The target is a rubrerythrin diiron-binding domain-containing protein from Eubacteriales, possibly just one domain of it. Its site is largely helical, with exposed hydrophobic side chains bordered by polar and charged ones.

Target sequence: MDNKKGLVITNRDRVLRAWQNSTELVRDYQAYAHEIDDKELASLFAQYAEDEAFHASKLLELLL

The binder is a 118-residue nanobody, starting from this sequence: QVQLVESGGGLVQAGGSLRLSCAASGFTLGDYIAAWFRRAPGKEREFVAAIDAGGGGTFYTDSVKGRFTISRDHAKNTVSLQMNSLRPEDTAVYYCATLNEETQKSYWGQGTRVTVSA

Predicted structure:
């Protein structure tokens, strides 16, 4: 596996970036689900947080 | 010298609880994503739970949500997995794994065995 940073963007770099983006979305969606007064919209973000957490977990499996 | 060591495994009856611990030496575990994976007899290793660096976000596989809790103790340089309402299908060797997002270095422990009897 090519982990040489700064010289070549590797598939591992792409997976790591995707994992980072997914976890940021999980945090945002969880915060929105807590903050939003609209029950249906809050429920949507709660579901989206769960979906994104699943994506994050699969990406993490590839990094380990 | 870098080392991850899991502990807390054992034999427990269905419905019982265990707390697994993963202790790091030679590096600061709080700088790493930490995760638990498990391998059941005859099966592939599978993701169980993860906690991001600094402890802000936690992630679980569907089959353990509501039953397992991953947490950090920064003072002890450990990550723990509290396992409640255990089922026979939770029987596996549990592995602690870590990843540093900046260096991409990763470390694995050697595993601790959990057996859940009916």

Numbering is sequential along each chain and follows no antibody scheme. All structures and outcomes here come from computation, not from measurement.

At the start, the binder's CDR1 loop meets target W19 and L60, while CDR2 covers target T23, V26, R27, A53 and A56. CDR3 reaches target residues from R12 to Q20, plus L63 and L64, and framework aromatics lie against target S57, E61 and L64. Each variant is made from, and compared with, the best design so far, called the parent.

## Variant 1

Problem: If L99T+E101T is made, would you expect a stronger or weaker binder?

Solution: Weaker, by prediction. In the parent, binder L99 touches target L63, while binder E101 rests on target L16 and W19 and hydrogen-bonds to Q20. The variant has no reliable pose. Threonine may be too short for these jobs, though neither change is tested alone.

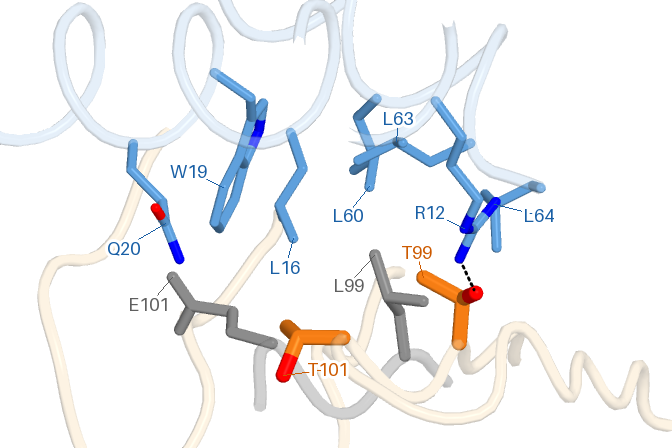
L99T+E101T near target L16, W19, Q20 and L63, with old side chains gray, new ones orange and target residues blue. These views use one predicted model apiece and draw its polar contacts as dashes; the discussion ignores those that don't recur across predictions.

## Variant 2

Problem: Would you keep or drop L99F+E101T+Q104A?

Solution: Drop it; predicted binding suffers greatly. Besides altering the same two positions, it removes the binder's Q104 amide. That residue hydrogen-bonds to target R12 and D13 and lies against R12 and L16. Alanine cannot make side-chain hydrogen bonds, a plausible cost, but the variant's placement is too uncertain to check.

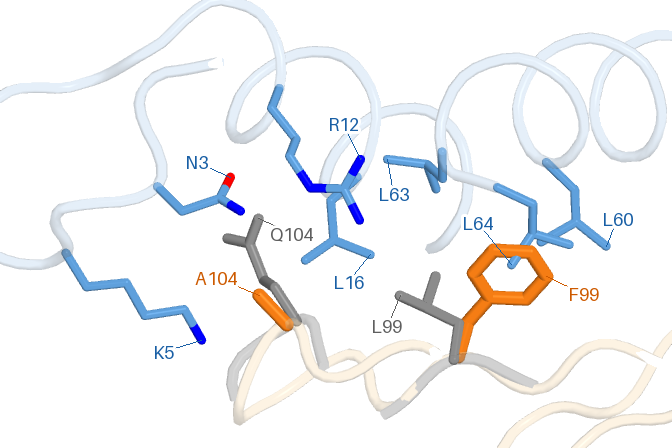
Q104A and L99F laid onto the parent's pose, near target R12, L16 and L63.

## Variant 3

Problem: Should A97G+E101Y be a priority when choosing binders to make?

Solution: No; predicted binding falls. Glycine removes the methyl group of binder A97, which touches target L64, and tyrosine replaces the glutamate bonded to target Q20. Either could matter, and no dependable pose emerges to distinguish them.

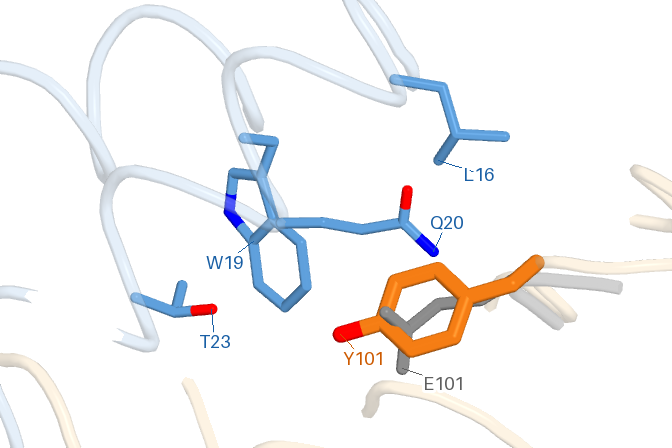
E101Y beside target L16, W19, Q20 and T23.

## Variant 4

Problem: Is S106Y a predicted gain or loss for binding?

Solution: Seemingly neither, so the parent stays. Binder S106 only grazes target L64, whereas tyrosine settles against it. The added contact brings no clear computed benefit.

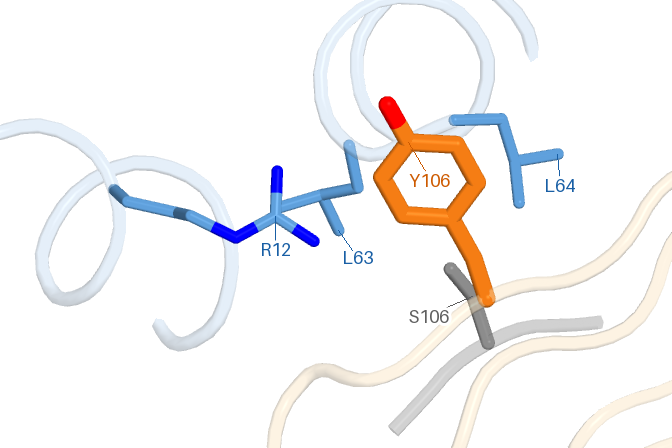
S106Y near target R12, L63 and L64.

## Variant 5

Problem: Would you expect I33Q+F59G+L99M to bind more strongly or more weakly?

Solution: Much more weakly, by prediction. In the parent, binder I33 contacts target W19 and L60, and binder F59 covers target T23, V26, A53 and A56. A polar glutamine and a bare glycine probably undo much of this packing. With no trustworthy pose, methionine's effect near target L63 is unknown.

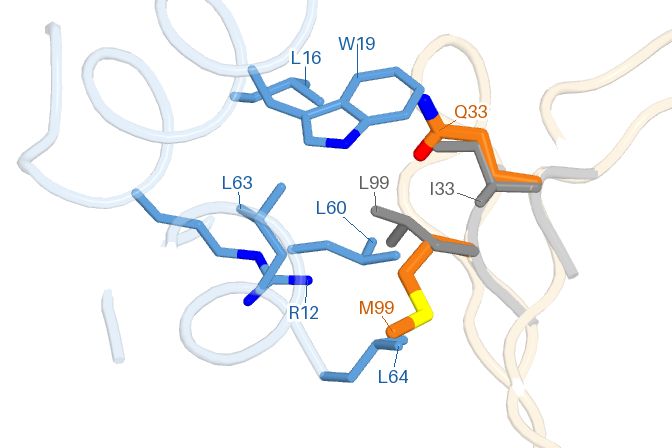
L99M and I33Q overlaid on the parent's pose, near target W19, L60 and L63.

## Variant 6

Problem: Is L99F+E101D one to keep or drop?

Solution: Drop it; modelled binding suffers. Aspartate keeps the charge of binder E101 but is one carbon shorter, so it may fall short of target Q20. The variant cannot be placed reliably, however, and the new ring near target L63 could also contribute.

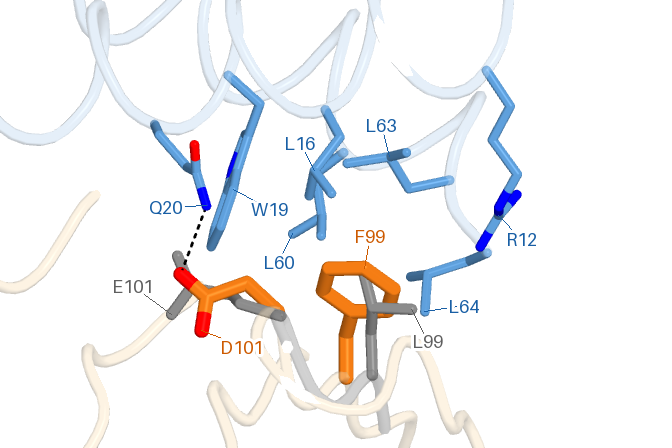
L99F+E101D near target L16, W19, Q20 and L63.

## Variant 7

Problem: Does T98R+L99D+Q104V deserve priority?

Solution: No; predicted binding falls sharply, and the pose is unresolved. Binder T98 skims target L64 and binder L99 meets target L63, so two charges arrive near leucines that cannot pair with them. Valine also lacks the hydrogen-bonding side chain that binder Q104 offers target R12 and D13. Any of these may hurt.

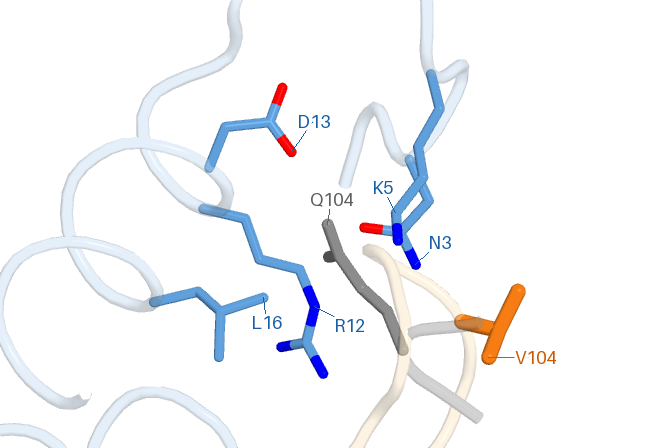
Q104V laid onto the parent's pose, beside target R12, D13 and L16.

## Variant 8

Problem: In your view, is D52E+S106V a gain or a loss?

Solution: A predicted gain, and this variant becomes the parent. Binder E52 preserves the salt bridge to target R27 and, being longer, also reaches W19. Binder V106 turns a glancing contact with target L64 into hydrophobic packing. Both look helpful, but their contributions cannot be separated.

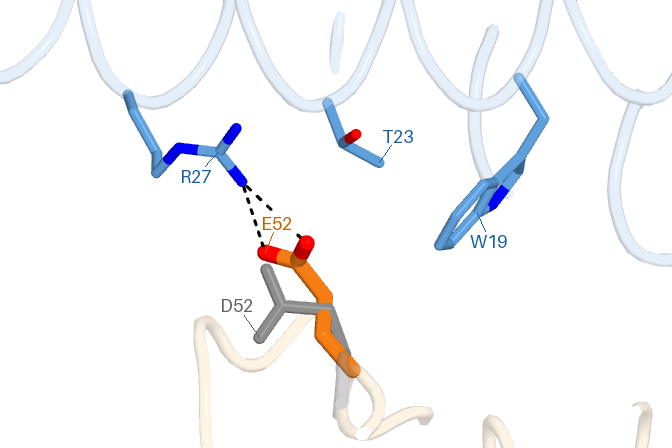
D52E among target W19, T23 and R27.

## Variant 9

Problem: If E52Q+Q104T+V106W is made, is the predicted binder stronger or weaker?

Solution: Far weaker, with no credible pose. Neutral glutamine cannot keep binder E52's salt bridge to target R27, and threonine has less reach than binder Q104 toward target R12 and D13. Tryptophan adds bulk where valine meets target L64. The polar losses are plausible causes, though unproven.

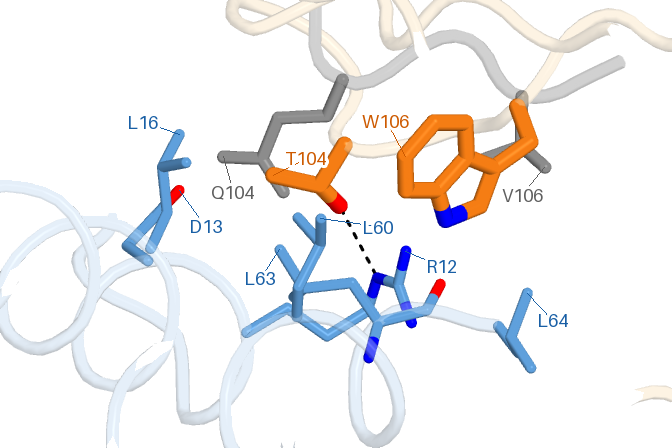
Q104T and V106W near target R12, D13, L16 and L64.

## Variant 10

Problem: Would you keep L99F+Q104N or let it go?

Solution: Let it go; predicted binding suffers. Binder F99 adds target L16 to the existing L63 contact. Binder N104, however, retains only a hydrogen bond to target R12, losing the backbone bond, the bond to D13 and its packing. Binder F47 and E52 also part from target E61 and W19, respectively. These losses seem to outweigh anything the ring adds.

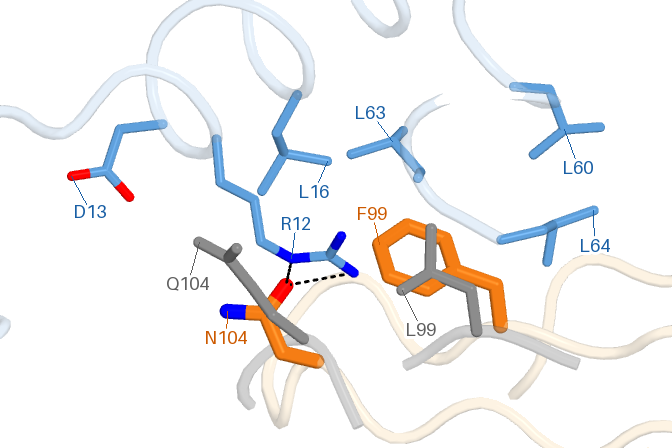
L99F+Q104N beside target R12, D13, L16 and L63.

## Variant 11

Problem: Should K105D be prioritized?

Solution: There is no particular reason to; predicted binding is about unchanged, and the parent stays. Neither lysine nor aspartate at binder position 105 makes lasting contact with the target, which probably explains why reversing the charge matters so little.

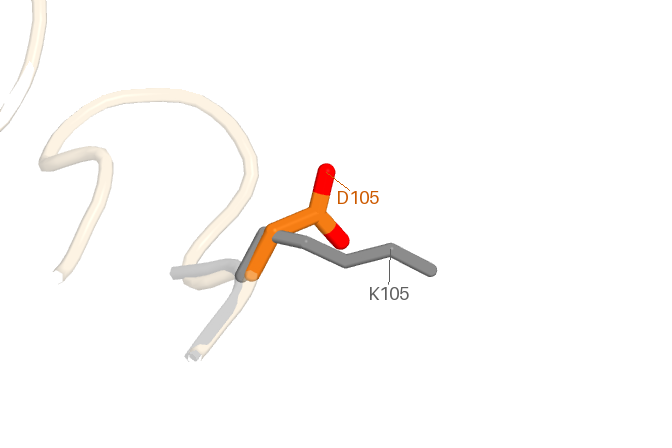
K105D, with no target residue close enough to draw.

## Variant 12

Problem: Would you count I33W+F59W+Q104S as a gain or a loss?

Solution: A loss, as computed. Binder W33 keeps target W19 and trades L60 for T23, while binder W59 adds target A53 to T23 and V26. Binder S104 holds only the backbone hydrogen bond to target R12. Other contacts shift both ways, so the cause is unclear, but the larger rings may fail to repay the loss of glutamine's side chain.

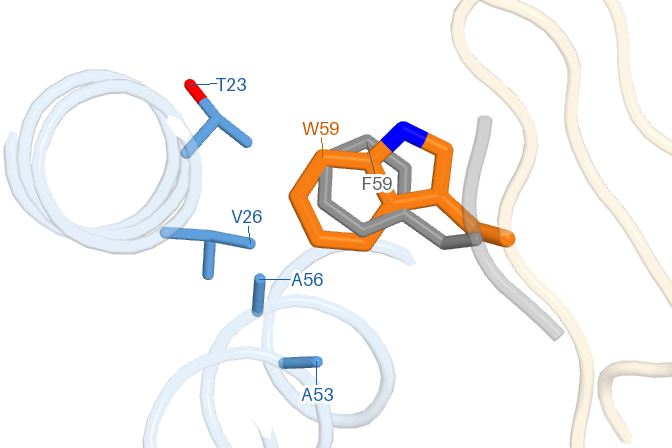
F59W against target T23, V26, A53 and A56.

## Variant 13

Problem: With E52D+G57L+L99F, would you expect a stronger or weaker binder?

Solution: Stronger, by prediction, and all three changes pass into the new parent. Binder G57 has no stable contact, whereas leucine lies across target T23, V26 and R27. Binder F99 reaches target L16 as well as L63, and the restored binder D52 keeps the salt bridge to target R27 while giving up W19.

Elsewhere, binder F59 shifts from target V26 toward A56 and S57, and binder I33 and F47 lose target L60 and E61, respectively. The new hydrophobic packing probably outweighs these losses, though no single change can take the credit.

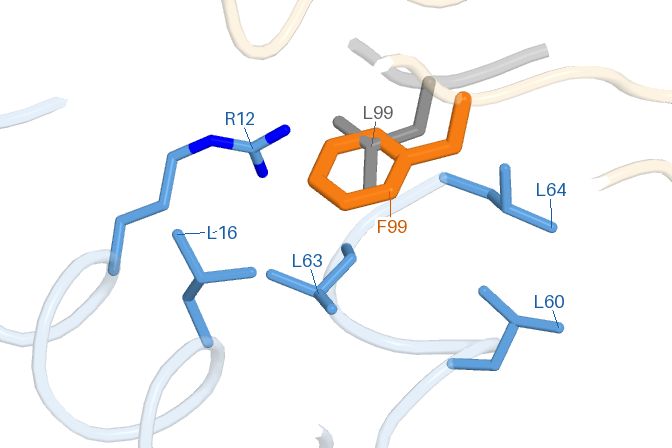
L99F near target L16, L60, L63 and L64.

## Variant 14

Problem: Should D52P+L57H+F99Y be kept or dropped?

Solution: Dropped; predicted binding suffers badly. Binder P52 forfeits the salt bridge to target R27 and merely brushes W19. Binder H57 keeps target V26 and hydrogen-bonds to Q30, but leaves T23 and R27. Binder Y99 holds target L63 and loses L16. Losing both contacts with target R27 may be especially costly.

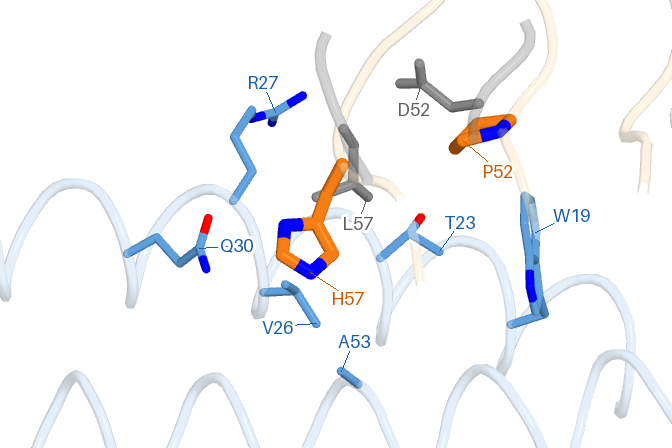
L57H and D52P near target W19, V26, R27 and Q30.

## Variant 15

Problem: Would you prioritize making F99W?

Solution: No; predicted binding falls steeply. Binder F99 touches target L16 and L63, and tryptophan adds W19, L60 and L64. Among other shifts, binder A97 loses target L64 and binder F59 loses target S57. The contacts do not readily explain so large a drop. Since this change stands alone, one reasonable inference is that tryptophan is too bulky to sit comfortably here.

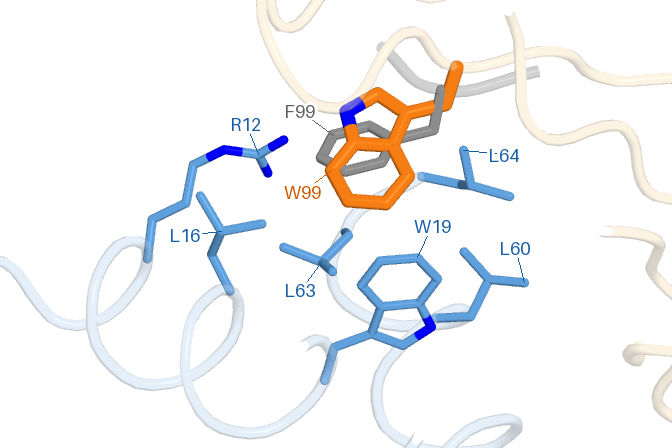
F99W among target L16, W19, L60, L63 and L64.

## Variant 16

Problem: Is D52E+F59V+E101Y likely a gain or a loss?

Solution: A large predicted loss, without a settled pose. Valine removes the binder ring that covers target A53, A56 and S57, and tyrosine replaces the glutamate bonded to target Q20. D52E is part of the gain in variant 8, so suspicion falls mainly on the other two changes.

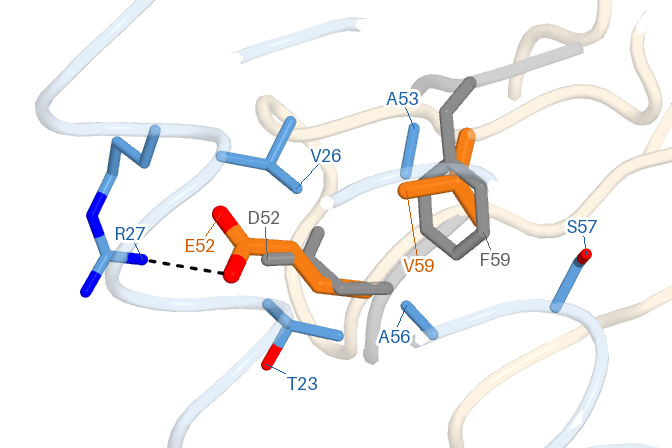
F59V and D52E near target R27, A53, A56 and S57.

## Variant 17

Problem: If T58S is made, would you predict stronger or weaker binding?

Solution: Stronger in the model, making this the parent. Binder T58 hardly reaches target Q30, whereas S58 forms a backbone hydrogen bond with it. Binder F99 gains target L64, and binder Q104 moves its packing from target L16 to R12. Removing threonine's methyl group may let the loop settle closer.

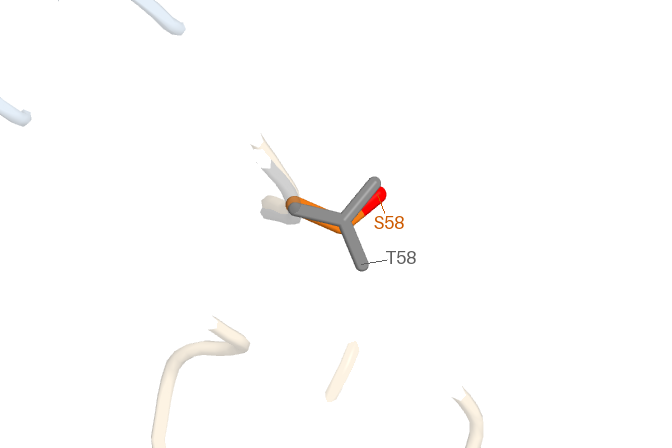
T58S on the binder, with no target residue drawn.

## Variant 18

Problem: Would you keep or drop F59M+F99V+V106W?

Solution: Drop it; predicted binding suffers heavily. In the parent, binder F59 covers target W19, T23, A53 and A56, and binder F99 covers target L16, L63 and L64. Removing both rings probably weakens both patches, while tryptophan may crowd target L64. The variant's pose is too uncertain to confirm either idea.

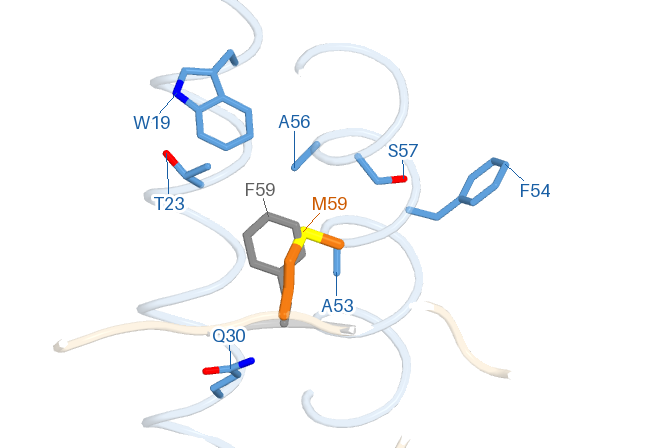
F59M overlaid on the parent's pose, near target W19, T23, A53 and A56.

## Variant 19

Problem: Should G56S+E101T+Q104A be given priority?

Solution: No; predicted binding falls a long way, and no reliable pose emerges. The binder loses the side chains that hydrogen-bond to target Q20 and R12, as in variant 2, which suggests a shared cause. Binder G56 only skirts target R27, and serine's effect there is unknown.

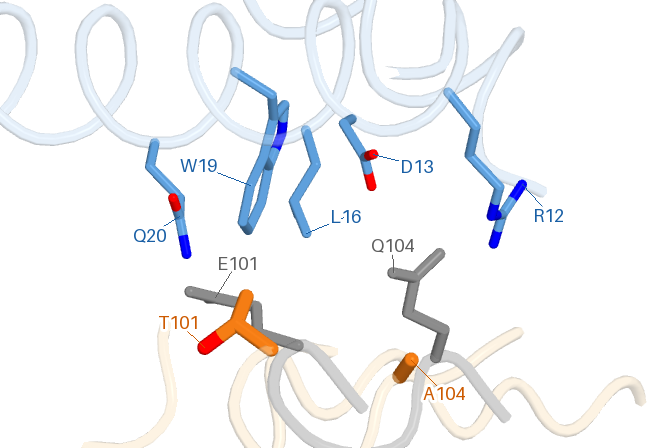
E101T and Q104A near target R12, D13, L16 and Q20.

## What the target favors

The best design overall is variant 17, which carries G57L+T58S+L99F+S106V relative to the start. It ranks far above the start and has a confidently predicted interface.

Its sequence is: QVQLVESGGGLVQAGGSLRLSCAASGFTLGDYIAAWFRRAPGKEREFVAAIDAGGGLSFYTDSVKGRFTISRDHAKNTVSLQMNSLRPEDTAVYYCATFNEETQKVYWGQGTRVTVSA

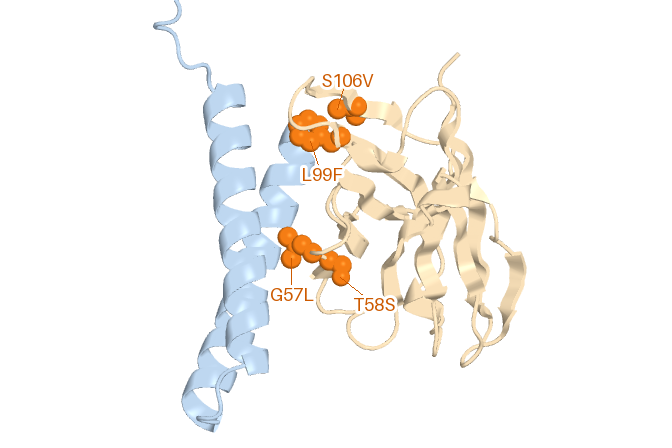
The whole final complex, with the target pale blue, the binder pale orange and side chains that differ from the start as orange spheres.

The predictions favor hydrophobic cover over two patches. In CDR2, binder L57 and F59 span target W19, T23, V26, R27, A53 and A56, with CDR1 residue I33 also on target W19. In CDR3, binder F99 spans target L16, L63 and L64, while binder F37, A97, V106 and W108 gather around that last leucine. Size matters at binder position 99, where phenylalanine fares far better than tryptophan.

Around these patches, the predictions favor an acidic side chain at binder position 52 for target R27, serine at 58 for a backbone bond to target Q30, glutamate at 101 for target Q20 and glutamine at 104 for target R12. Every variant replacing binder E101 or Q104 ranks lower, although each also carries other changes. Binder K65 adds an untested salt bridge to target E50, and binder position 105 tolerates either charge.

The predictions argue against removing the binder's charge at 52 or its ring at 59, placing small, charged or oversized residues at 99, and shortening the polar side chains at 101 and 104. They favor side chains that fit the hydrophobic surface while leaving its polar partners engaged.